Designing a minibinder against a CBS domain protein

The target is a CBS domain-containing protein from an unclassified member of the Acidobacteriota, and the sequence used here may be just one domain of it. The site is a helical surface, flanked by loops and a strand, that mixes exposed leucines with charged and polar side chains.

Target sequence: MEAYISSVTAKRSTKQSSAGFCRRFRMSEETLVKDVMSSPVITISAQSELLDVALLMRQSGIRHVLVMEGERLVGVLTDRDMQRCAPSRLVPITQEEYNAVFENTSVERVMTRDPRTIQPQAKLLDAIAAFQEMRHGCLPVVDAGRVVGILTRWDLLEAFRQTLLGLPISRPASLQR

The binder is a 74-residue minibinder with three helices.

Starting sequence: MDLEEQYREGRRLMRQMLRNGSSVEQRERFRDWLRAYVARLEALPERTPKQEDRLARARGNLELSEENLRAAAA

The predicted pose of the binder on its target:
Amino acid sequence: MEAYISSVTAKRSTKQSSAGFCRRFRMSEETLVKDVMSSPVITISAQSELLDVALLMRQSGIRHVLVMEGERLVGVLTDRDMQRCAPSRLVPITQEEYNAVFENTSVERVMTRDPRTIQPQAKLLDAIAAFQEMRHGCLPVVDAGRVVGILTRWDLLEAFRQTLLGLPISRPASLQR
Amino acid sequence: MDLEEQYREGRRLMRQMLRNGSSVEQRERFRDWLRAYVARLEALPERTPKQEDRLARARGNLELSEENLRAAAA
């Protein structure tokens, strides 16, 4: 069953020797935010409604959405923010009442405003320090006033996993959040 | 149908995709709806602020919908 990814015997004889000696060149204090961040970024307008966000998150498989007014970053909205807006299961409501919350509530009423940002050239260590001070798990990456990416706790965990495995920091898939 | 009814049709399609998952067929229906709605709003000689907002949102959703469908075809 050579289809199994974990078939070490079949692939170790040649590839592992070469790669093993390069493992010393991994994530370091010089690693930059842009080396780890997700790009391009998925955004939504501040005037959108929660129904738009719910579909966007579902279709794109994302949990963090940057909220824009034109080209200006004004907020962040997460799947946890969406959950807090959902009616409690302990309160009996009709399906119509449930739907109305998502159709009549704008993103800007729910989003976290004026999120902390970071530059793509910043050290990844500075981003880690920022995450330790923050209550939510994403940092919009802004360069010269423009959003160029997003850095999430998941991106950090993936970079750390690559480092523990002795792998170089590779371009992220960008689509996992 | 008038513009408001067309808008409500789009909202119904979105709810269906959230409730039932989004098959390729459902995503294609929504993309086709988006194309038609965007074209209709763009053809208006003047748009209200509400219509401008809806147009901006529909354009964004269309771009994402087309990108999503391209990825599924690969």

All structures and outcomes here are computed by a model, and none is measured. Each trial alters the working design, the best version found up to that point, and is judged against it. Substitutions always refer to the binder.

At the start, the binder's first helix lays M14, M17 and L18 over a hydrophobic patch formed by target L51, A54 and L55. On the same helix, R11 forms salt bridges with target E49 and D52, and R15 with target E103. The binder's third helix meets the target through R57, L64 and N68.

What does R57S+L64K, on the third helix, do to the starting design? The pair is predicted to be deleterious, and the model cannot place the variant reliably. Binder R57 originally touches target S48 and pairs with D52, while binder L64 rests against target L56. Serine removes a charge, and lysine brings one next to a hydrophobic side chain. Either could matter, and the starting design is retained.

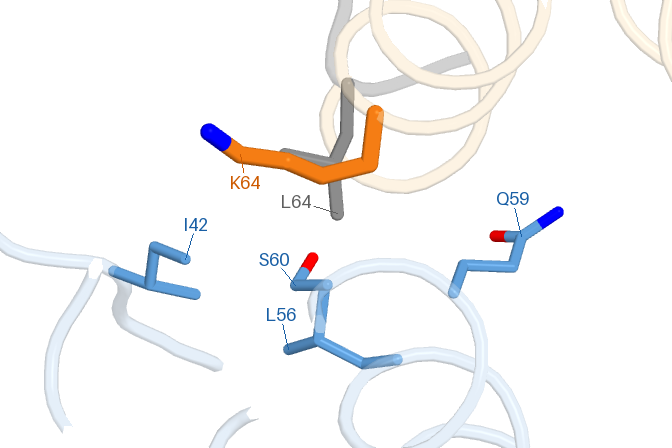
L64K near target I42, L56, Q59 and S60, with the old side chain in gray, the new one in orange and the target's residues in blue. Throughout, dashed lines are the polar contacts of just the one model drawn; the text follows the consensus of the predictions, so the two can differ.

How does M14Q+S22D fare, with one substitution in the first helix and one in the loop after it? Predicted binding is improved. Glutamine keeps methionine's contacts with target L51 and L55 and adds a hydrogen bond to D52, which suits a position between hydrophobic and acidic surfaces. Binder S22 has no steady partner, whereas aspartate hydrogen-bonds to target Q59. Nearby, binder R27 reaches Q59, N68 moves its hydrogen bond from the Q59 backbone to S60, and F30 leaves L55. The credit cannot be divided, and both substitutions enter the working design.

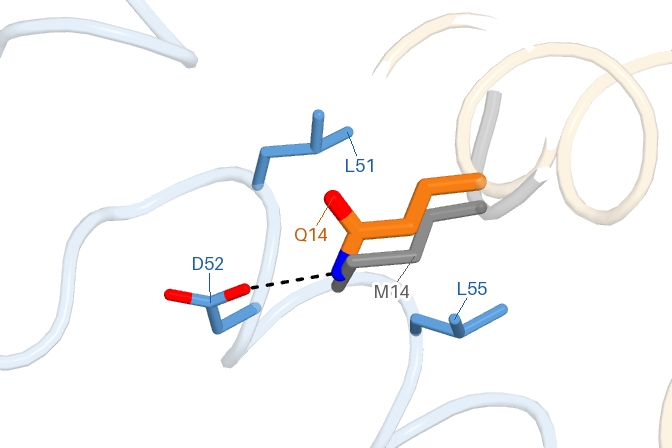
M14Q beside target L51, D52 and L55.

What happens with R11H+E67Y, on the first and third helices? The variant is a far poorer predicted binder, with no dependable placement on the target. Histidine is shorter than arginine and mostly uncharged, so it is unlikely to maintain the salt bridges from binder R11 to target E49 and D52. Binder E67 has no steady contact to lose. That casts suspicion on position 11, though this pair alone cannot prove it.

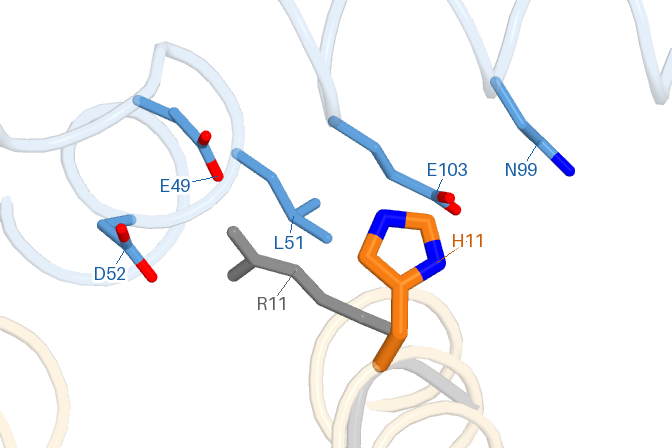
R11H laid onto the working design's pose, near target E49, L51, D52 and E103.

And R11E+R57V, which replaces two arginines? Predicted binding is greatly reduced, and the binder's position is again uncertain. In the working design, both arginines pair with target E49, and R57 also touches Q47. Glutamate at position 11 would face target E49 and D52 with a like charge, making repulsion a plausible cause. The valine's own effect remains unknown.

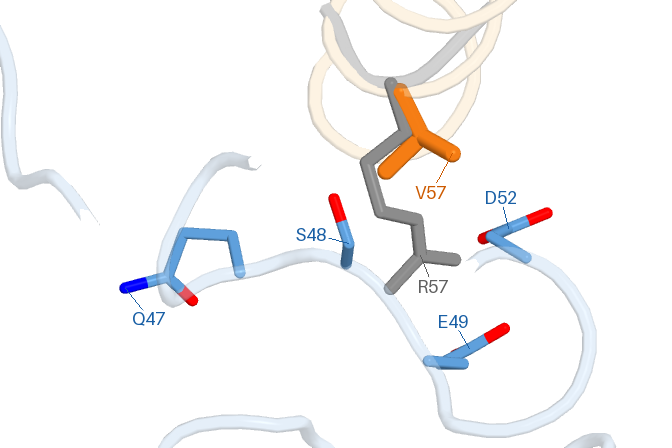
R57V superimposed on the working design's pose, beside target Q47, S48, E49 and D52.

How does the design respond to R27H+R57T, on the second and third helices? It is predicted to bind much worse. Before the change, binder R27 lies against target Q59 and binder R57 sits by Q47 and E49. Both replacements are shorter, and threonine's branched side chain is also a modest helix former. With no trustworthy model of the complex, neither substitution can be singled out.

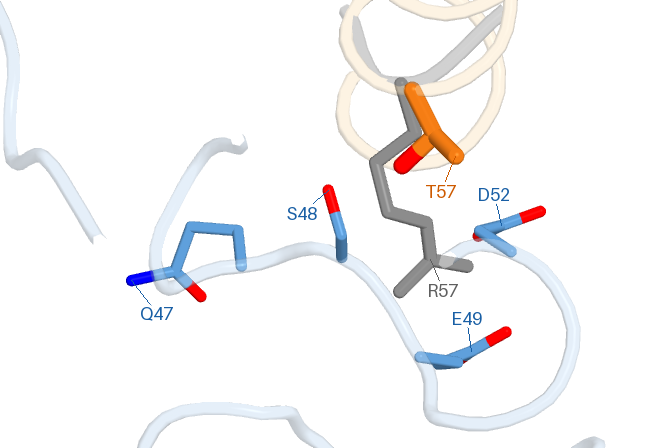
R57T overlaid on the working design's pose, near target Q47, S48, E49 and D52.

What does R11H do by itself? It is predicted to be strongly deleterious, leaving the binder without a reliable position. Arginine here links target E49 and D52 while touching L51 and E103, so its reach and positive charge probably anchor this end of the interface. R11H is therefore enough to account for the earlier result with R11H+E67Y, which says little about the tyrosine.

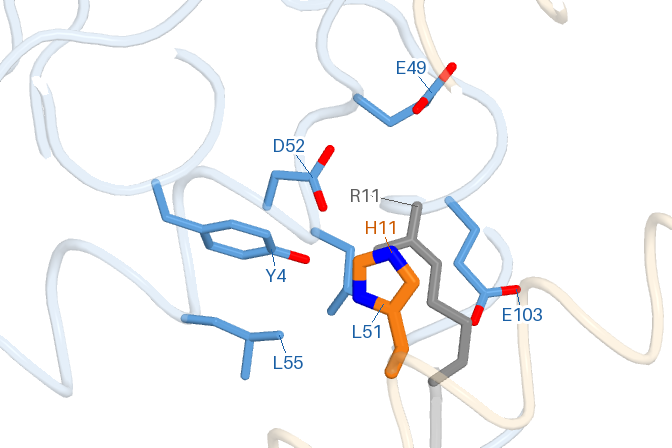
R11H among target E49, L51, D52, L55 and E103.

What is the effect of D22I in the loop? The design is predicted to bind worse. Isoleucine leans against target R58 and Q59, and binder L18 gains contact with R58, but the aspartate's hydrogen bond to Q59 disappears, as does the one from binder N68 to target S60. Nonpolar contact seems a poor exchange for hydrogen bonding at this polar edge, and D22 stays.

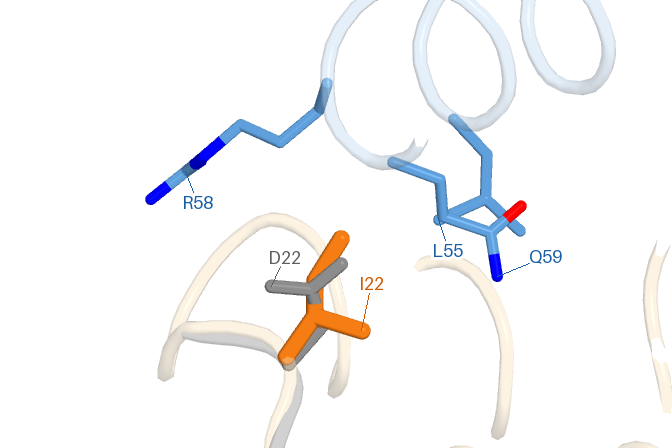
D22I next to target L55, R58 and Q59.

How does L64N fare on the third helix? The variant is a far better predicted binder. Asparagine still touches target L56, as leucine does, and its amide adds a hydrogen bond to the backbone of T43 in a target strand. Elsewhere, binder M17 gains a backbone hydrogen bond with target R58, and binder R15 loses touch with L51. The likely lesson is that a position beside a leucine can still profit from a polar group when backbone lies within reach. L64N is carried forward.

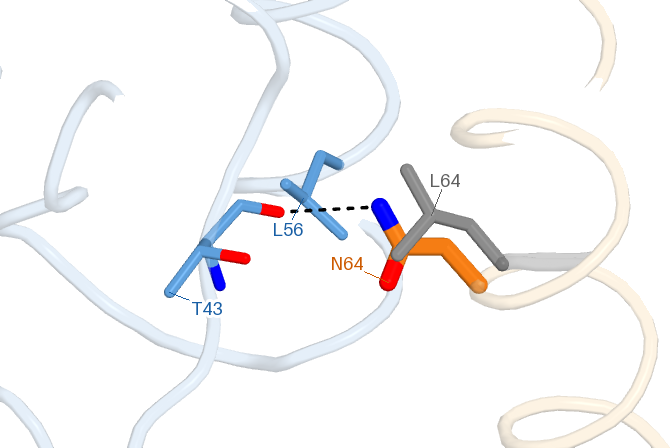
L64N with target T43 and L56.

What follows from R15F+N64V? Predicted binding falls sharply. Phenylalanine spreads over target L51, N99, F102 and E103, but cannot make the arginine's salt bridge to E103. Valine keeps the contact with target L56 and gives up the hydrogen bond to T43. Each substitution sacrifices a polar interaction, so both may contribute despite the wider hydrophobic coverage.

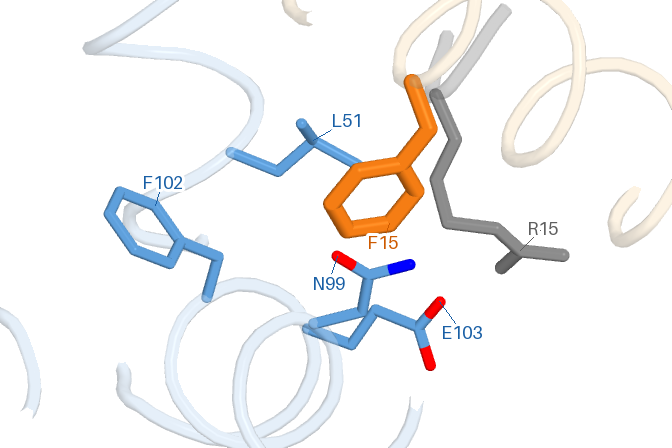
R15F beside target L51, N99, F102 and E103.

What about R15F+N61Y, on the first and third helices? This pair is predicted to be highly deleterious. The salt bridge to target E103 is lost again. Tyrosine preserves the hydrogen bond from binder N61 to target D52 and also reaches L55, but the binder shifts: Q14 loses its links to target L51 and D52, and M17 leaves L55. The bulky rings may be displacing the first helix. R15F is common to this trial and the previous one, but neither tests it alone.

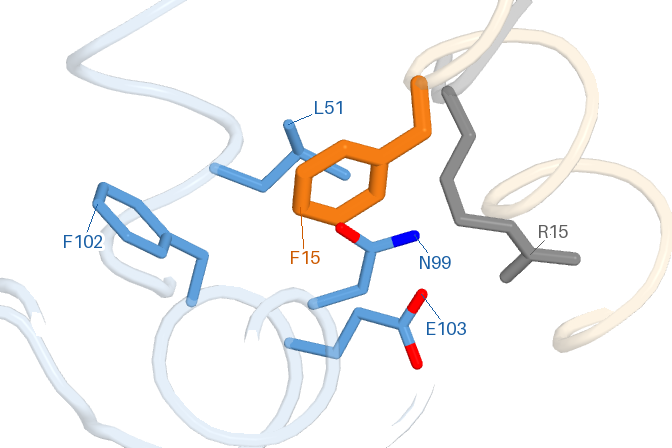
R15F, in the variant that also has N61Y, near target L51, N99, F102 and E103.

What does R11H do now that the working design contains N64? It again gives a much poorer predicted binder, which the model cannot seat with confidence. The arginine being replaced still pairs with target E49 and D52 and touches L51. The gain on the third helix evidently does not make up for its removal.

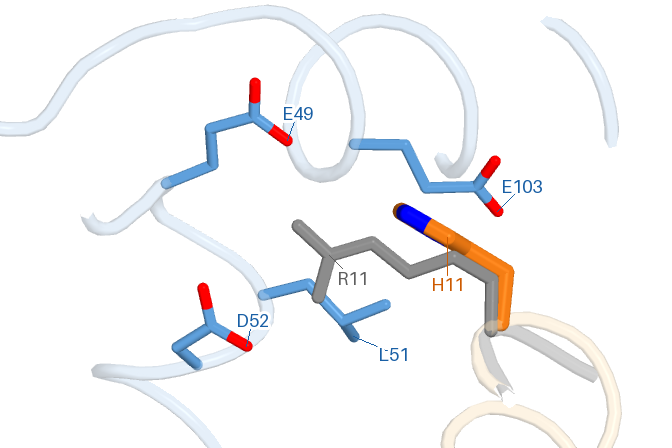
R11H mapped onto the working design's pose, with target E49, L51, D52 and E103.

How does D22R+R27Q turn out, in the loop and second helix? The variant is predicted to bind far worse, and no convincing complex emerges. Both original residues contact target Q59, with D22 supplying a hydrogen bond. Reversing the charge at position 22 could bring repulsion from nearby target R58, although the effect of the glutamine cannot be separated out.

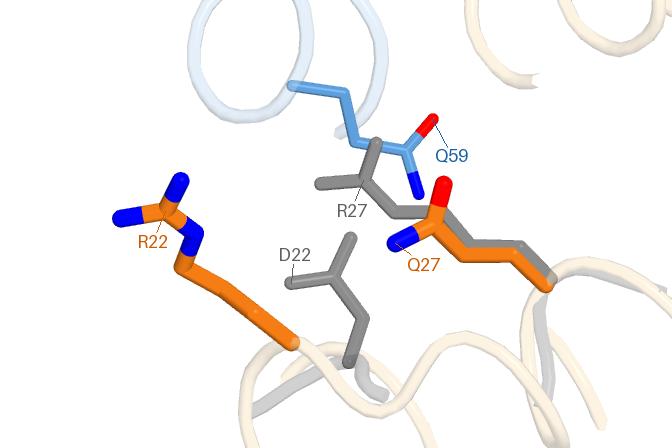
D22R+R27Q laid over the working design's pose, around target Q59.

What does E67Y+N68L do near the end of the third helix? The pair is predicted to be beneficial. Where glutamate has no steady partner, tyrosine settles against target P40, I42 and L175 and hydrogen-bonds to the backbone of S174. Leucine exchanges the asparagine's hydrogen bond to target S60 for simple contact. Covering a new hydrophobic patch is an attractive explanation, but the substitutions are not isolated here. Both join the working design.

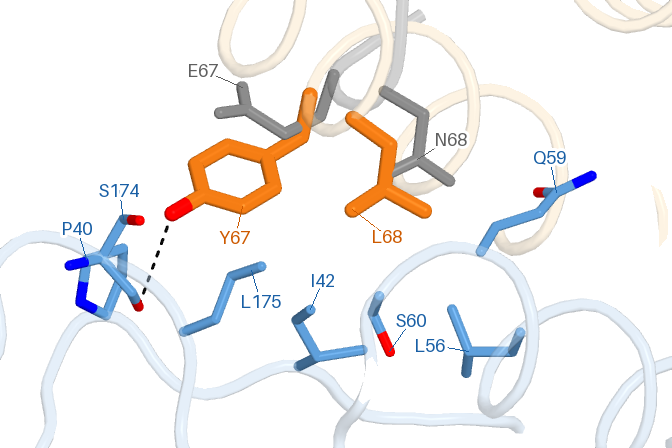
E67Y+N68L with target P40, I42, S60, S174 and L175.

What comes of M17L+D22Y, in the first helix and the adjoining loop? Predicted binding is much reduced. Leucine touches target L55 just as methionine does. Tyrosine contacts target L55, R58 and Q59 and hydrogen-bonds to R58, but the hydrogen bond to Q59 is gone and binder L18 slips off L55. The ring may crowd the hydrophobic patch, though the contacts do not fully explain so large a drop, and M17L may share responsibility.

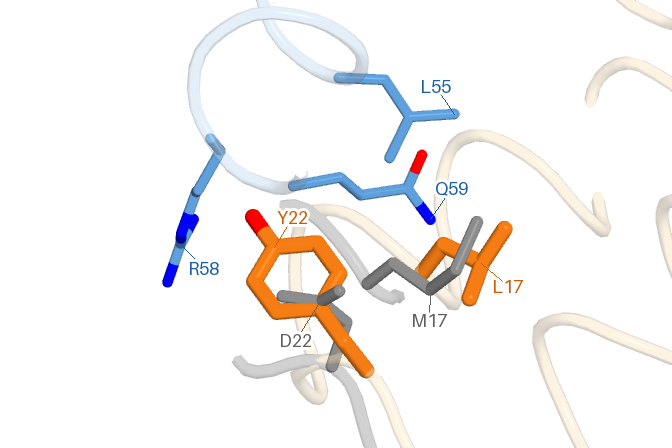
M17L+D22Y beside target L55, R58 and Q59.

How does Q14K+Y67N compare, on the first and third helices? It is a poorer predicted binder. Lysine keeps the contacts with target L51 and L55 and forms a salt bridge to D52. Meanwhile binder R11 loses its bridge to D52 and gains one to E103, suggesting that the two positive side chains compete. Asparagine at position 67 makes no steady contact, leaving the patch at target P40, I42 and L175, and binder D22 loses its hydrogen bond to Q59. Either substitution could be responsible.

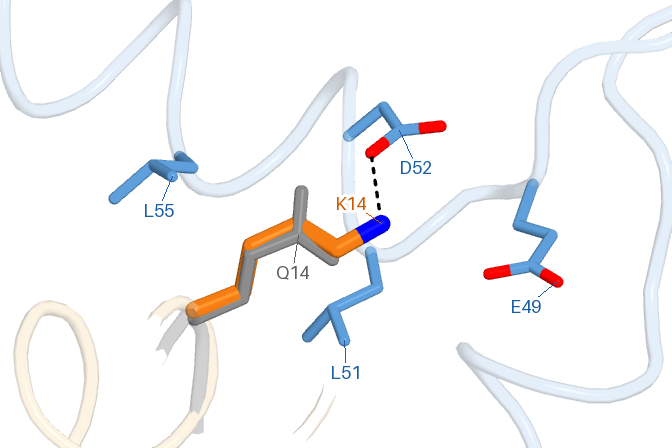
Q14K near target E49, L51, D52 and L55.

What is the result of R27M+Y67R? Predicted binding is essentially unchanged. Methionine lies against target Q59 as arginine does, while the new arginine at position 67 retains only the contact with target I42. Binder D22 gains a salt bridge to target R58 and binder L68 reaches Q59, which may offset the lost contacts. Neither R27 nor Y67 appears irreplaceable, but with no gain the working design keeps both.

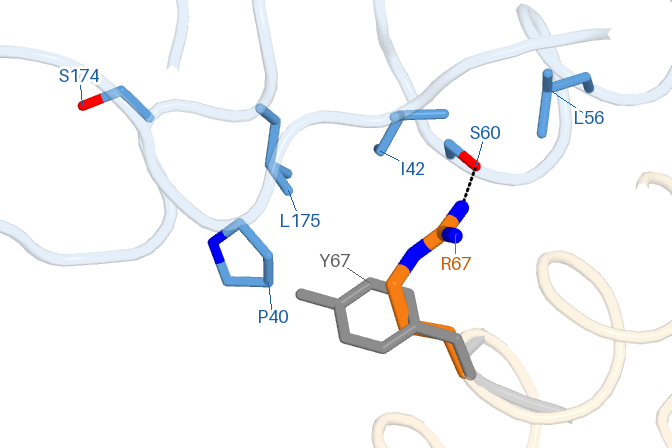
Y67R among target P40, I42, S174 and L175.

What does R57A do on the third helix? The design is predicted to bind better. Alanine keeps the contact with target S48 while giving up the salt bridge to E49 and the contact with D52, which binder N61 now rests against. Alanine favors helices and may let this one sit more comfortably, though the contacts alone do not explain the gain. The salt bridge is thus dispensable in this design. The earlier serine, valine and threonine all came with other substitutions, so their results do not show a need for arginine. R57A is kept.

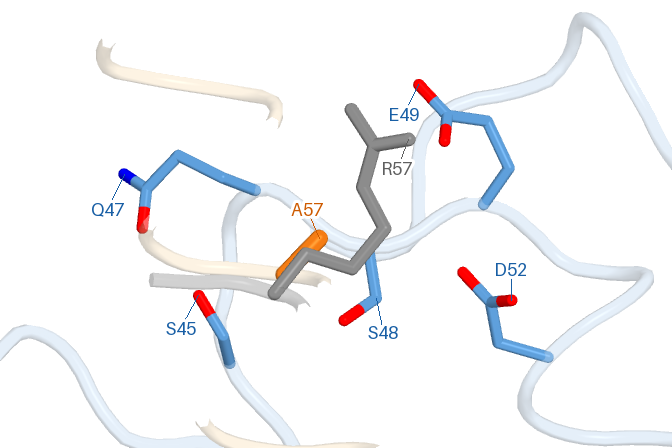
R57A beside target S45, Q47, S48, E49 and D52.

The best design overall carries M14Q+S22D+R57A+L64N+E67Y+N68L. It is a far better predicted binder than the starting design, and its interface is modelled with confidence.

Final sequence: MDLEEQYREGRRLQRQMLRNGDSVEQRERFRDWLRAYVARLEALPERTPKQEDRLAAARGNLENSEYLLRAAAA

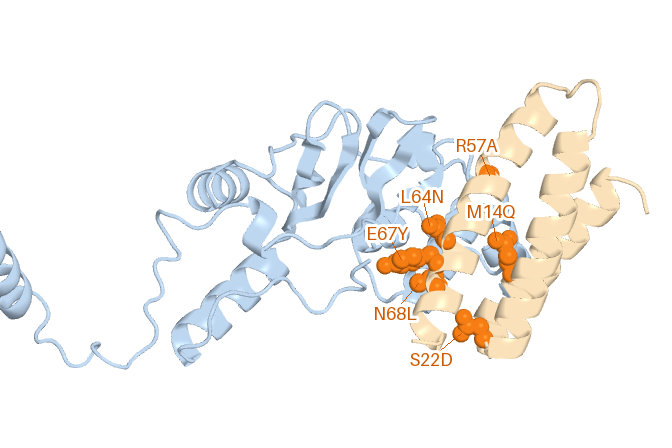
The final complex, with the target in pale blue, the binder in pale orange and the side chains that differ from the start as orange spheres.

The predictions favor a binder with a hydrophobic center and well-placed polar groups around it. Binder M17, L18 and F30 cover target L55, with L18 also reaching L51 and A54. The clearest requirements are arginine at position 11, facing target E49 and D52, and asparagine at position 64, which touches L56 while hydrogen-bonding to the T43 backbone. Aspartate is favored at position 22 beside target Q59, and a small alanine at position 57 beside S48. On evidence from paired substitutions, the predictions also favor glutamine at 14 and asparagine at 61 for target D52, arginine at 15 for E103, and tyrosine at 67 over P40, I42 and L175, with leucine next to it at 68. They disfavor removing the positive charge at position 11 or putting a nonpolar side chain at 22, and, less directly, aromatic rings at 15, 22 and 61, even when these touch more of the target.